# Nanobody substitutions against a (2Fe-2S)-binding protein

The target, a (2Fe-2S)-binding protein from Sphingobacteriales bacterium UPWRP_1, possibly a single domain of it: MDYNWVKIAGSLPEGKELIARNTVAQLLVQGKRLYLANFDGGYYAGDARCPHAGGAMDKGWLNEKGQIVCPLHRFCFNLETGQNTDGEGFSVQTYPIRQLPDGFYIGFPVRKWWFW

The starting nanobody: QVQLVESGGGSVQAGGSLRLSCAASGNISGISVMGWFRQAPGKEREGVAALSTRTGSTYYADSVKGRFTVSLDNAKNTVYLQMNSLKPEDTALYYCAAGQTGLILKSNLIFAEPYWGQGTQVTVSA

Predicted starting complex, target first:
């Protein structure tokens, strides 16, 4: 999968984290509203709009299993896959986070129709 | 190629109000977040308030919630910071910032590679 990488933050002092462990923050990128999660030092991002009823995922939290919880109806989603874990068929689009020496980047998939 | 011009700073006694303005000009088509940062002497610059220029969603640092209001006039490409119930701790150089990205934290605000204004001084006396 090819990605367009967009910088979301600069480098941090050694030992500092971009957001606190086991928290969710609001991330705004080029007009898109996203969540950013830190689960035990791993960074995960996805669409802020919950696929069930439009709840604000970026106002949600992480449960003890490392799943993001939408605050509106408490549906849970896997951070890597975006799949609902409550037995429903919903999913949220996720985006990779990459840490480089100069900062943090989010990846957006390259659209294949551009190959025409 | 984006220029940001702040105004509205000054001196006020504790409990007073000020309204800061920041007019954006130039090639602003890529700007999706605007906000305010402040820096007191000897301290690091910290995020104060921000909004999405597309959705109007807002953010406020905990230290200013309920006292400050950020707003945007899209027709004028101008963001405002209404500061009420000012405290001596609010004394700082206030900067307007604009960018393509913003990370909103409970206690901070991070823009990657933002455009900055020159700053406007706010001084709150006891």

The site comprised target strand residues Val6 to Ala9, Ala25 to Val29, Arg33 and Leu36, with loop residues Leu18, Ile19, Gln30 and Gly31. The nanobody engaged it mainly through CDR3, which ran along the target's backbone from Gln26 to Gln30. Numbering is sequential along each chain and follows no antibody scheme.

All structures and binding effects here were computed and would need confirming by experiment. Each round was built on, and compared with, the best design so far, called the template.

## Round 1: p.Ile110Val

With p.Ile110Val in CDR3, computed binding went down sharply. Ile110 had only grazed the target's Ala9 and Leu18, and the variant could not be placed reliably. Such light contact hardly explained the cost of one carbon, although the isoleucine may have supported the loop's shape.

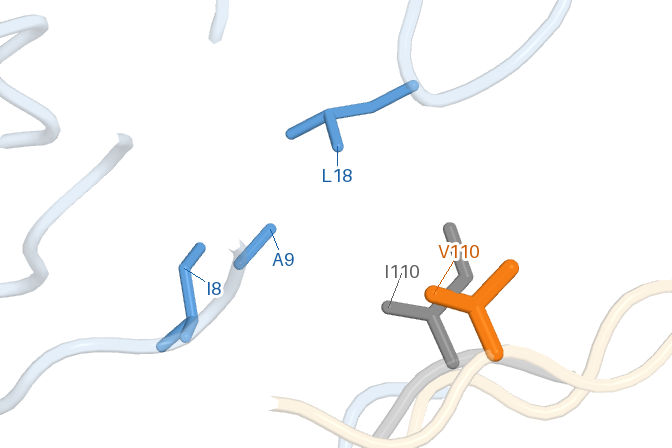
The p.Ile110Val substitution near target Ile8, Ala9 and Leu18, with the old side chain gray, the new one orange and the target's residues blue. Here and below, any dashes link polar atoms that lie close in one sampled model; the description keeps to bonds found in a majority of the models.

## Round 2: p.Leu103Ala

The CDR3 substitution p.Leu103Ala made a far poorer predicted binder. Leu103 had nestled among the target's Leu18, Ile19, Leu27 and Leu36, whereas the alanine variant had no dependable pose. A methyl group probably left that hydrophobic patch unfilled.

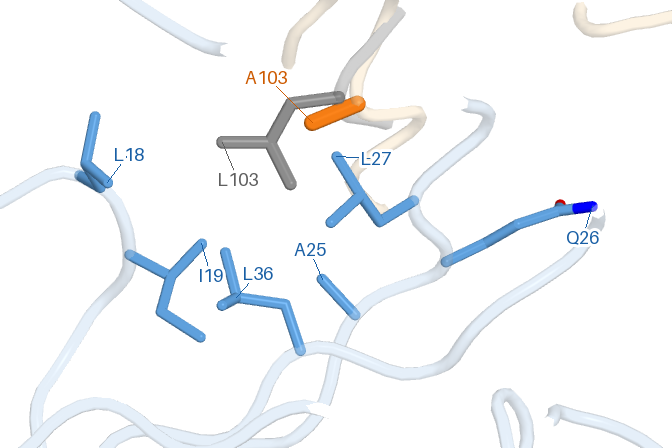
The p.Leu103Ala substitution beside target Leu18, Ile19, Leu27 and Leu36.

## Round 3: p.Ile104Asn

Next door, p.Ile104Asn scored far below the template. Ile104 had formed a main-chain hydrogen bond with target Gln26 and rested against both Gln26 and Leu28. The variant's placement was uncertain. Asparagine is polar and less suited to strand geometry than β-branched isoleucine, so both packing and pairing may have suffered.

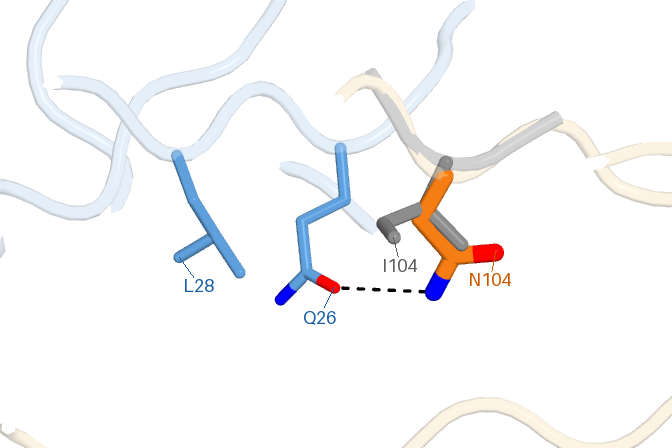
The p.Ile104Asn substitution with target Gln26 and Leu28.

## Round 4: p.Thr101Trp

Introducing p.Thr101Trp into CDR3 lowered computed binding steeply. Thr101 had lain against target Val29, and no trustworthy complex emerged with tryptophan. An indole was plausibly too bulky between two residues whose backbones paired with the target.

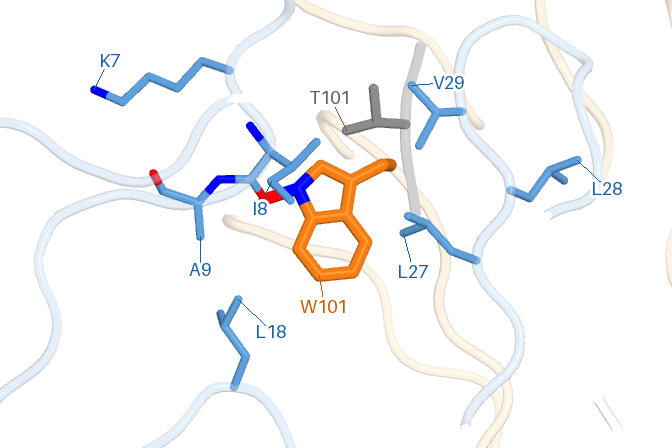
The p.Thr101Trp substitution among target residues including Ile8, Leu27 and Val29.

## Round 5: p.Gly102Tyr

The p.Gly102Tyr variant was a much poorer predicted binder. Gly102, in CDR3, had hydrogen-bonded to target Leu28, backbone to backbone. With tyrosine the binding mode was unresolved, perhaps because the rigid ring could not be accommodated while that bond held.

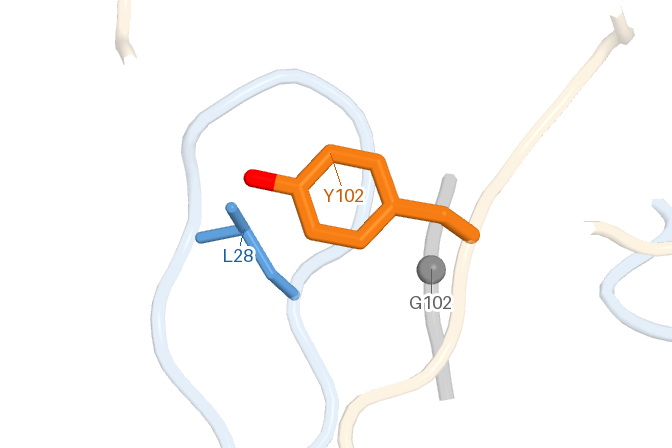
The p.Gly102Tyr substitution beside target Leu28.

## Round 6: p.Ile104Glu

Computed binding fell a long way with p.Ile104Glu. The isoleucine's contacts with target Gln26 and Leu28 again gave way to an uncertain pose. Both a neutral amide and an acid had now fared badly, suggesting a preference for a nonpolar, strand-favoring residue.

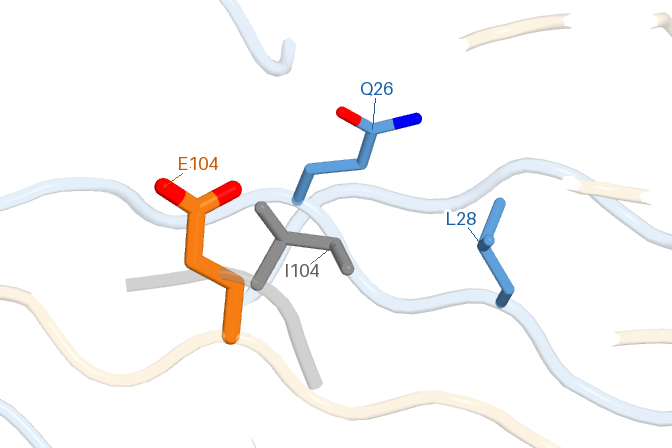
The p.Ile104Glu variant laid onto the earlier design's pose, with target Gln26 and Leu28.

## Round 7: p.Leu105Pro

With p.Leu105Pro in CDR3, the design scored below the template. Leu105 had leaned on target Ile19, and the proline variant lacked a convincing placement. Proline shortens the hydrophobic reach and constrains the backbone, either of which could have mattered.

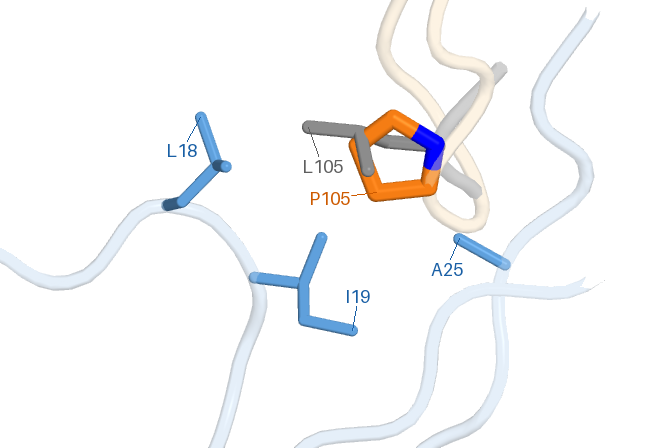
The p.Leu105Pro substitution near target Leu18, Ile19 and Ala25.

## Round 8: p.Val33Ala

In CDR1, p.Val33Ala produced a far poorer predicted binder. Val33 had merely brushed target Leu28, yet the variant could not be positioned with confidence. That contact alone did not account for the loss; the valine may also have braced CDR3.

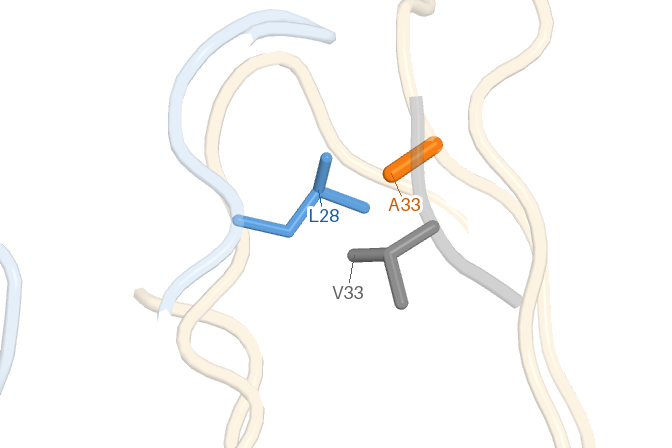
The p.Val33Ala substitution near target Leu28.

## Round 9: p.Thr101Ile

The p.Thr101Ile design scored far below the template. Threonine had contacted target Val29, while isoleucine yielded no reliable pose. Since isoleucine keeps the β-branch, this result and the tryptophan one pointed to limited room, a role for the hydroxyl, or both.

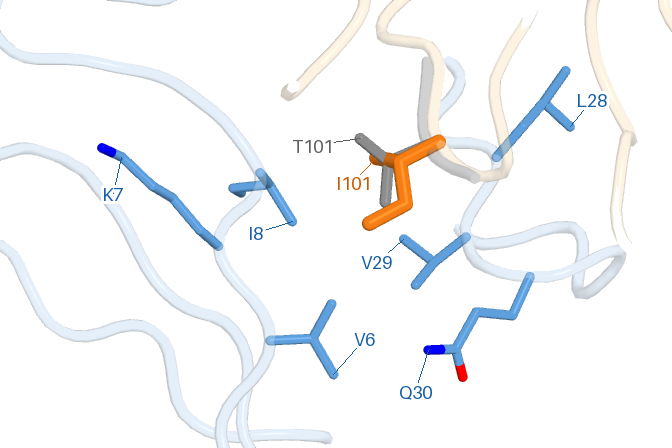
The p.Thr101Ile substitution among target residues including Ile8, Val29 and Gln30.

## Round 10: p.Ile110Leu

Computed binding went down with p.Ile110Leu. The faint contacts with target Ala9 and Leu18 were once more replaced by an ill-defined complex. Neither a smaller relative nor an isomer had matched isoleucine, so its exact shape seemed to count. The starting design remained the template.

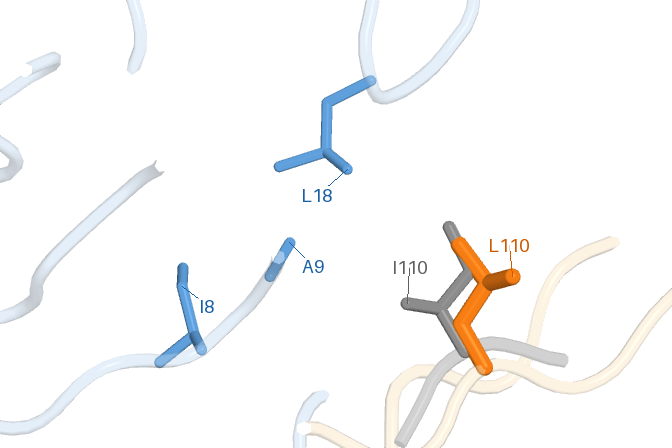
The p.Ile110Leu substitution near target Ile8, Ala9 and Leu18.

## Round 11: p.Gly102Leu

The p.Gly102Leu variant scored far above the template and replaced it. Leucine kept the main-chain hydrogen bond to target Leu28 and added side-chain packing against that residue. Elsewhere, the nanobody's Tyr59 came to rest on Leu28 and its Gln100 on target Gln30, while its Ser32 lost a hydrogen bond to the backbone of target Gly31.

Leucine probably buried hydrophobic surface that glycine left open, and may have steadied the extended backbone. Given the tyrosine result, bulk alone was insufficient, and a moderate aliphatic group appeared to fit better.

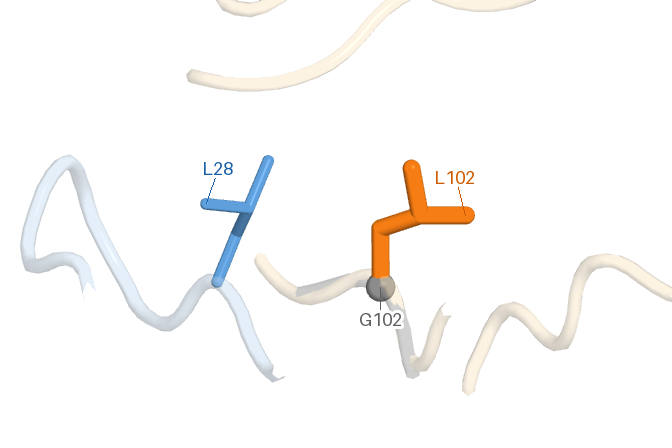
The p.Gly102Leu substitution beside target Leu28.

## Round 12: p.Ser32Leu/p.Ala112Trp

Combining p.Ser32Leu in CDR1 with p.Ala112Trp in CDR3 sent computed binding far down from the new template. Ser32 had sat against target Gln30, and Ala112 against target Lys7 and Ile8. The double variant had no credible pose. Both substitutions enlarged small contacting residues, making crowding plausible, but neither could be blamed individually.

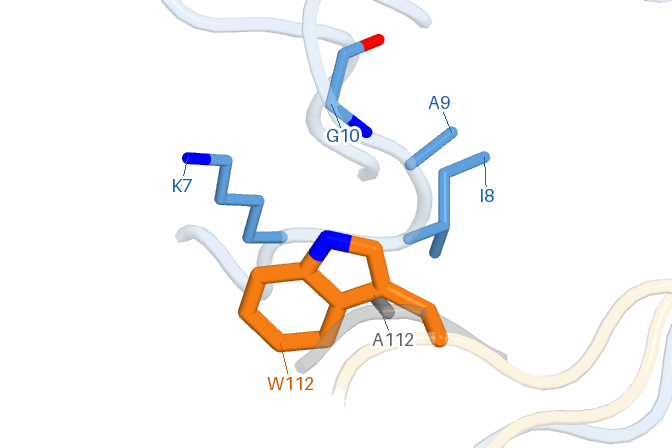
The p.Ala112Trp substitution beside target Lys7, Ile8, Ala9 and Gly10.

## Round 13: p.Ser57Asp/p.Lys106Pro

The pair p.Ser57Asp/p.Lys106Pro gave a better predicted binder, and both were carried forward. In CDR2, Ser57 had made no consistent target contact, whereas aspartate just reached target Arg33. Position 106, in CDR3, had no lasting contact before or after. The acid may have complemented the arginine's charge, and proline may have stiffened the loop, but their contributions were not separated.

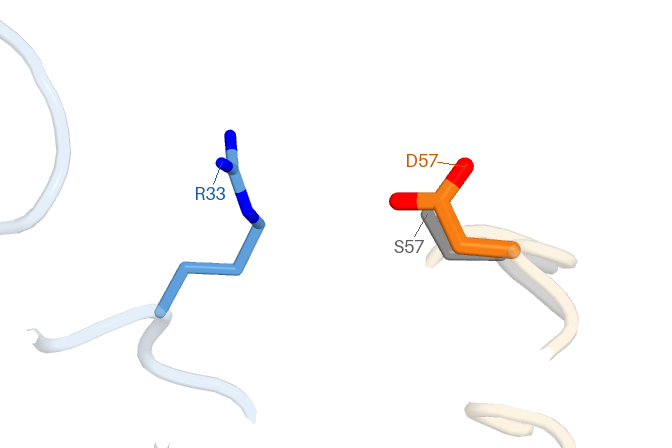
The p.Ser57Asp substitution near target Arg33.

## Round 14: p.Ser52Ile/p.Glu113Asp

With p.Ser52Ile/p.Glu113Asp, the design scored below the template and was set aside. In CDR2, isoleucine turned serine's glancing contact with target Leu28 into proper packing. In CDR3, aspartate retained glutamate's packing and salt bridge with target Lys7. The contacts therefore did not explain the decline, which could have come from either substitution.

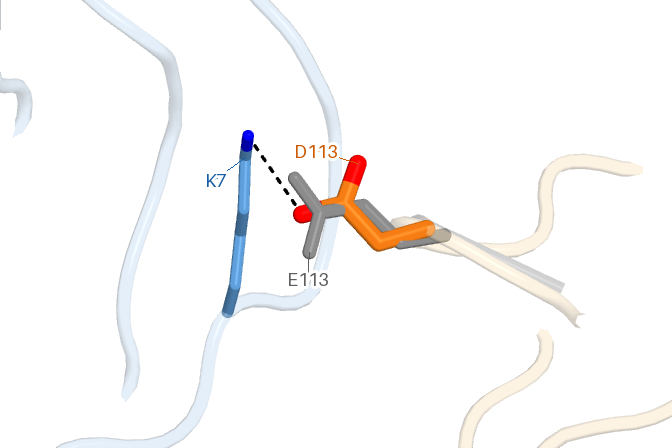
The p.Glu113Asp substitution beside target Lys7.

## Round 15: p.Phe111Met

Computed binding went up with p.Phe111Met in CDR3, and the variant became the template. Neither side chain made persistent contact with the target, so the interface offered no explanation. An indirect effect on how the loop settled was possible.

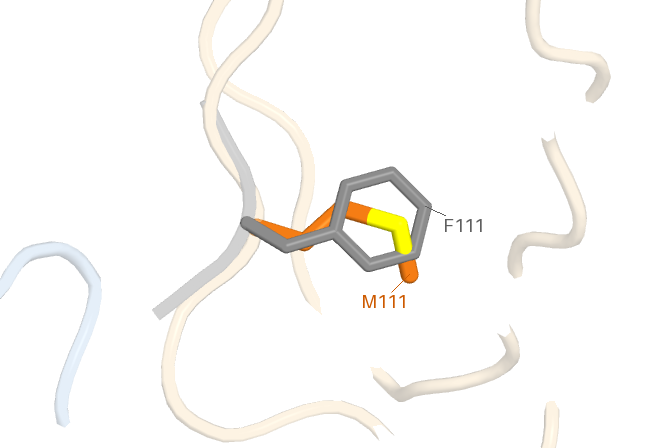
The p.Phe111Met substitution, with no target residue close enough to be drawn.

## The resulting design

The best design carried p.Ser57Asp/p.Gly102Leu/p.Lys106Pro/p.Phe111Met. It was a far better predicted binder than the start, with a confidently modelled interface.

Its sequence: QVQLVESGGGSVQAGGSLRLSCAASGNISGISVMGWFRQAPGKEREGVAALSTRTGDTYYADSVKGRFTVSLDNAKNTVYLQMNSLKPEDTALYYCAAGQTLLILPSNLIMAEPYWGQGTQVTVSA

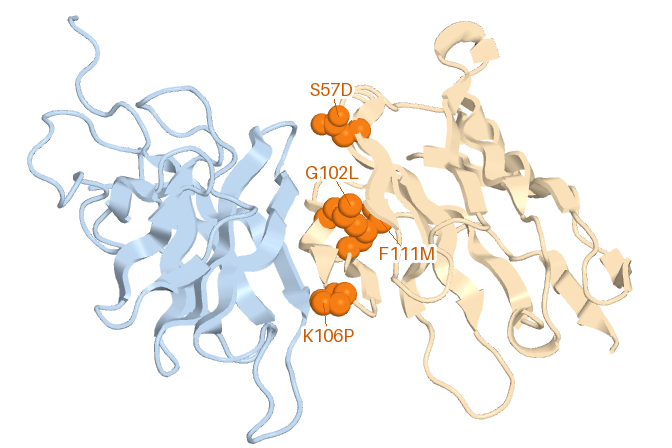
The whole final complex, with the target pale blue, the nanobody pale orange and side chains differing from the start as orange spheres.

## What this target wants from a binder

The predictions favored an extended CDR3 whose Gln100, Leu102 and Ile104 paired through their backbones with target Gln30, Leu28 and Gln26. Along that stretch they favored a compact threonine at 101, against target Ile8 and Val29, and aliphatic side chains from 102 to 105. Leu103 filled the target's Leu18, Ile19, Leu27 and Leu36 patch, and Leu105 covered Ile19. Leu102, the largest isolated gain, enclosed target Leu28 together with the nanobody's Val33 and Tyr59.

At the other edge, the best model had Ile110 against target Ala9, a small Ala112 against target Lys7 and Ile8, and an acidic Glu113 bridging to Lys7. Met111 and the Asp57/Pro106 pair were favored despite little or no direct contact.

The predictions argued against trimming Val33 or Leu103, larger hydrophobic residues at 101, tyrosine at 102, polar residues at 104, proline at 105, and even conservative replacements of Ile110. Enlarging 32 and 112 together, or pairing Ile52 with Asp113, was also disfavored.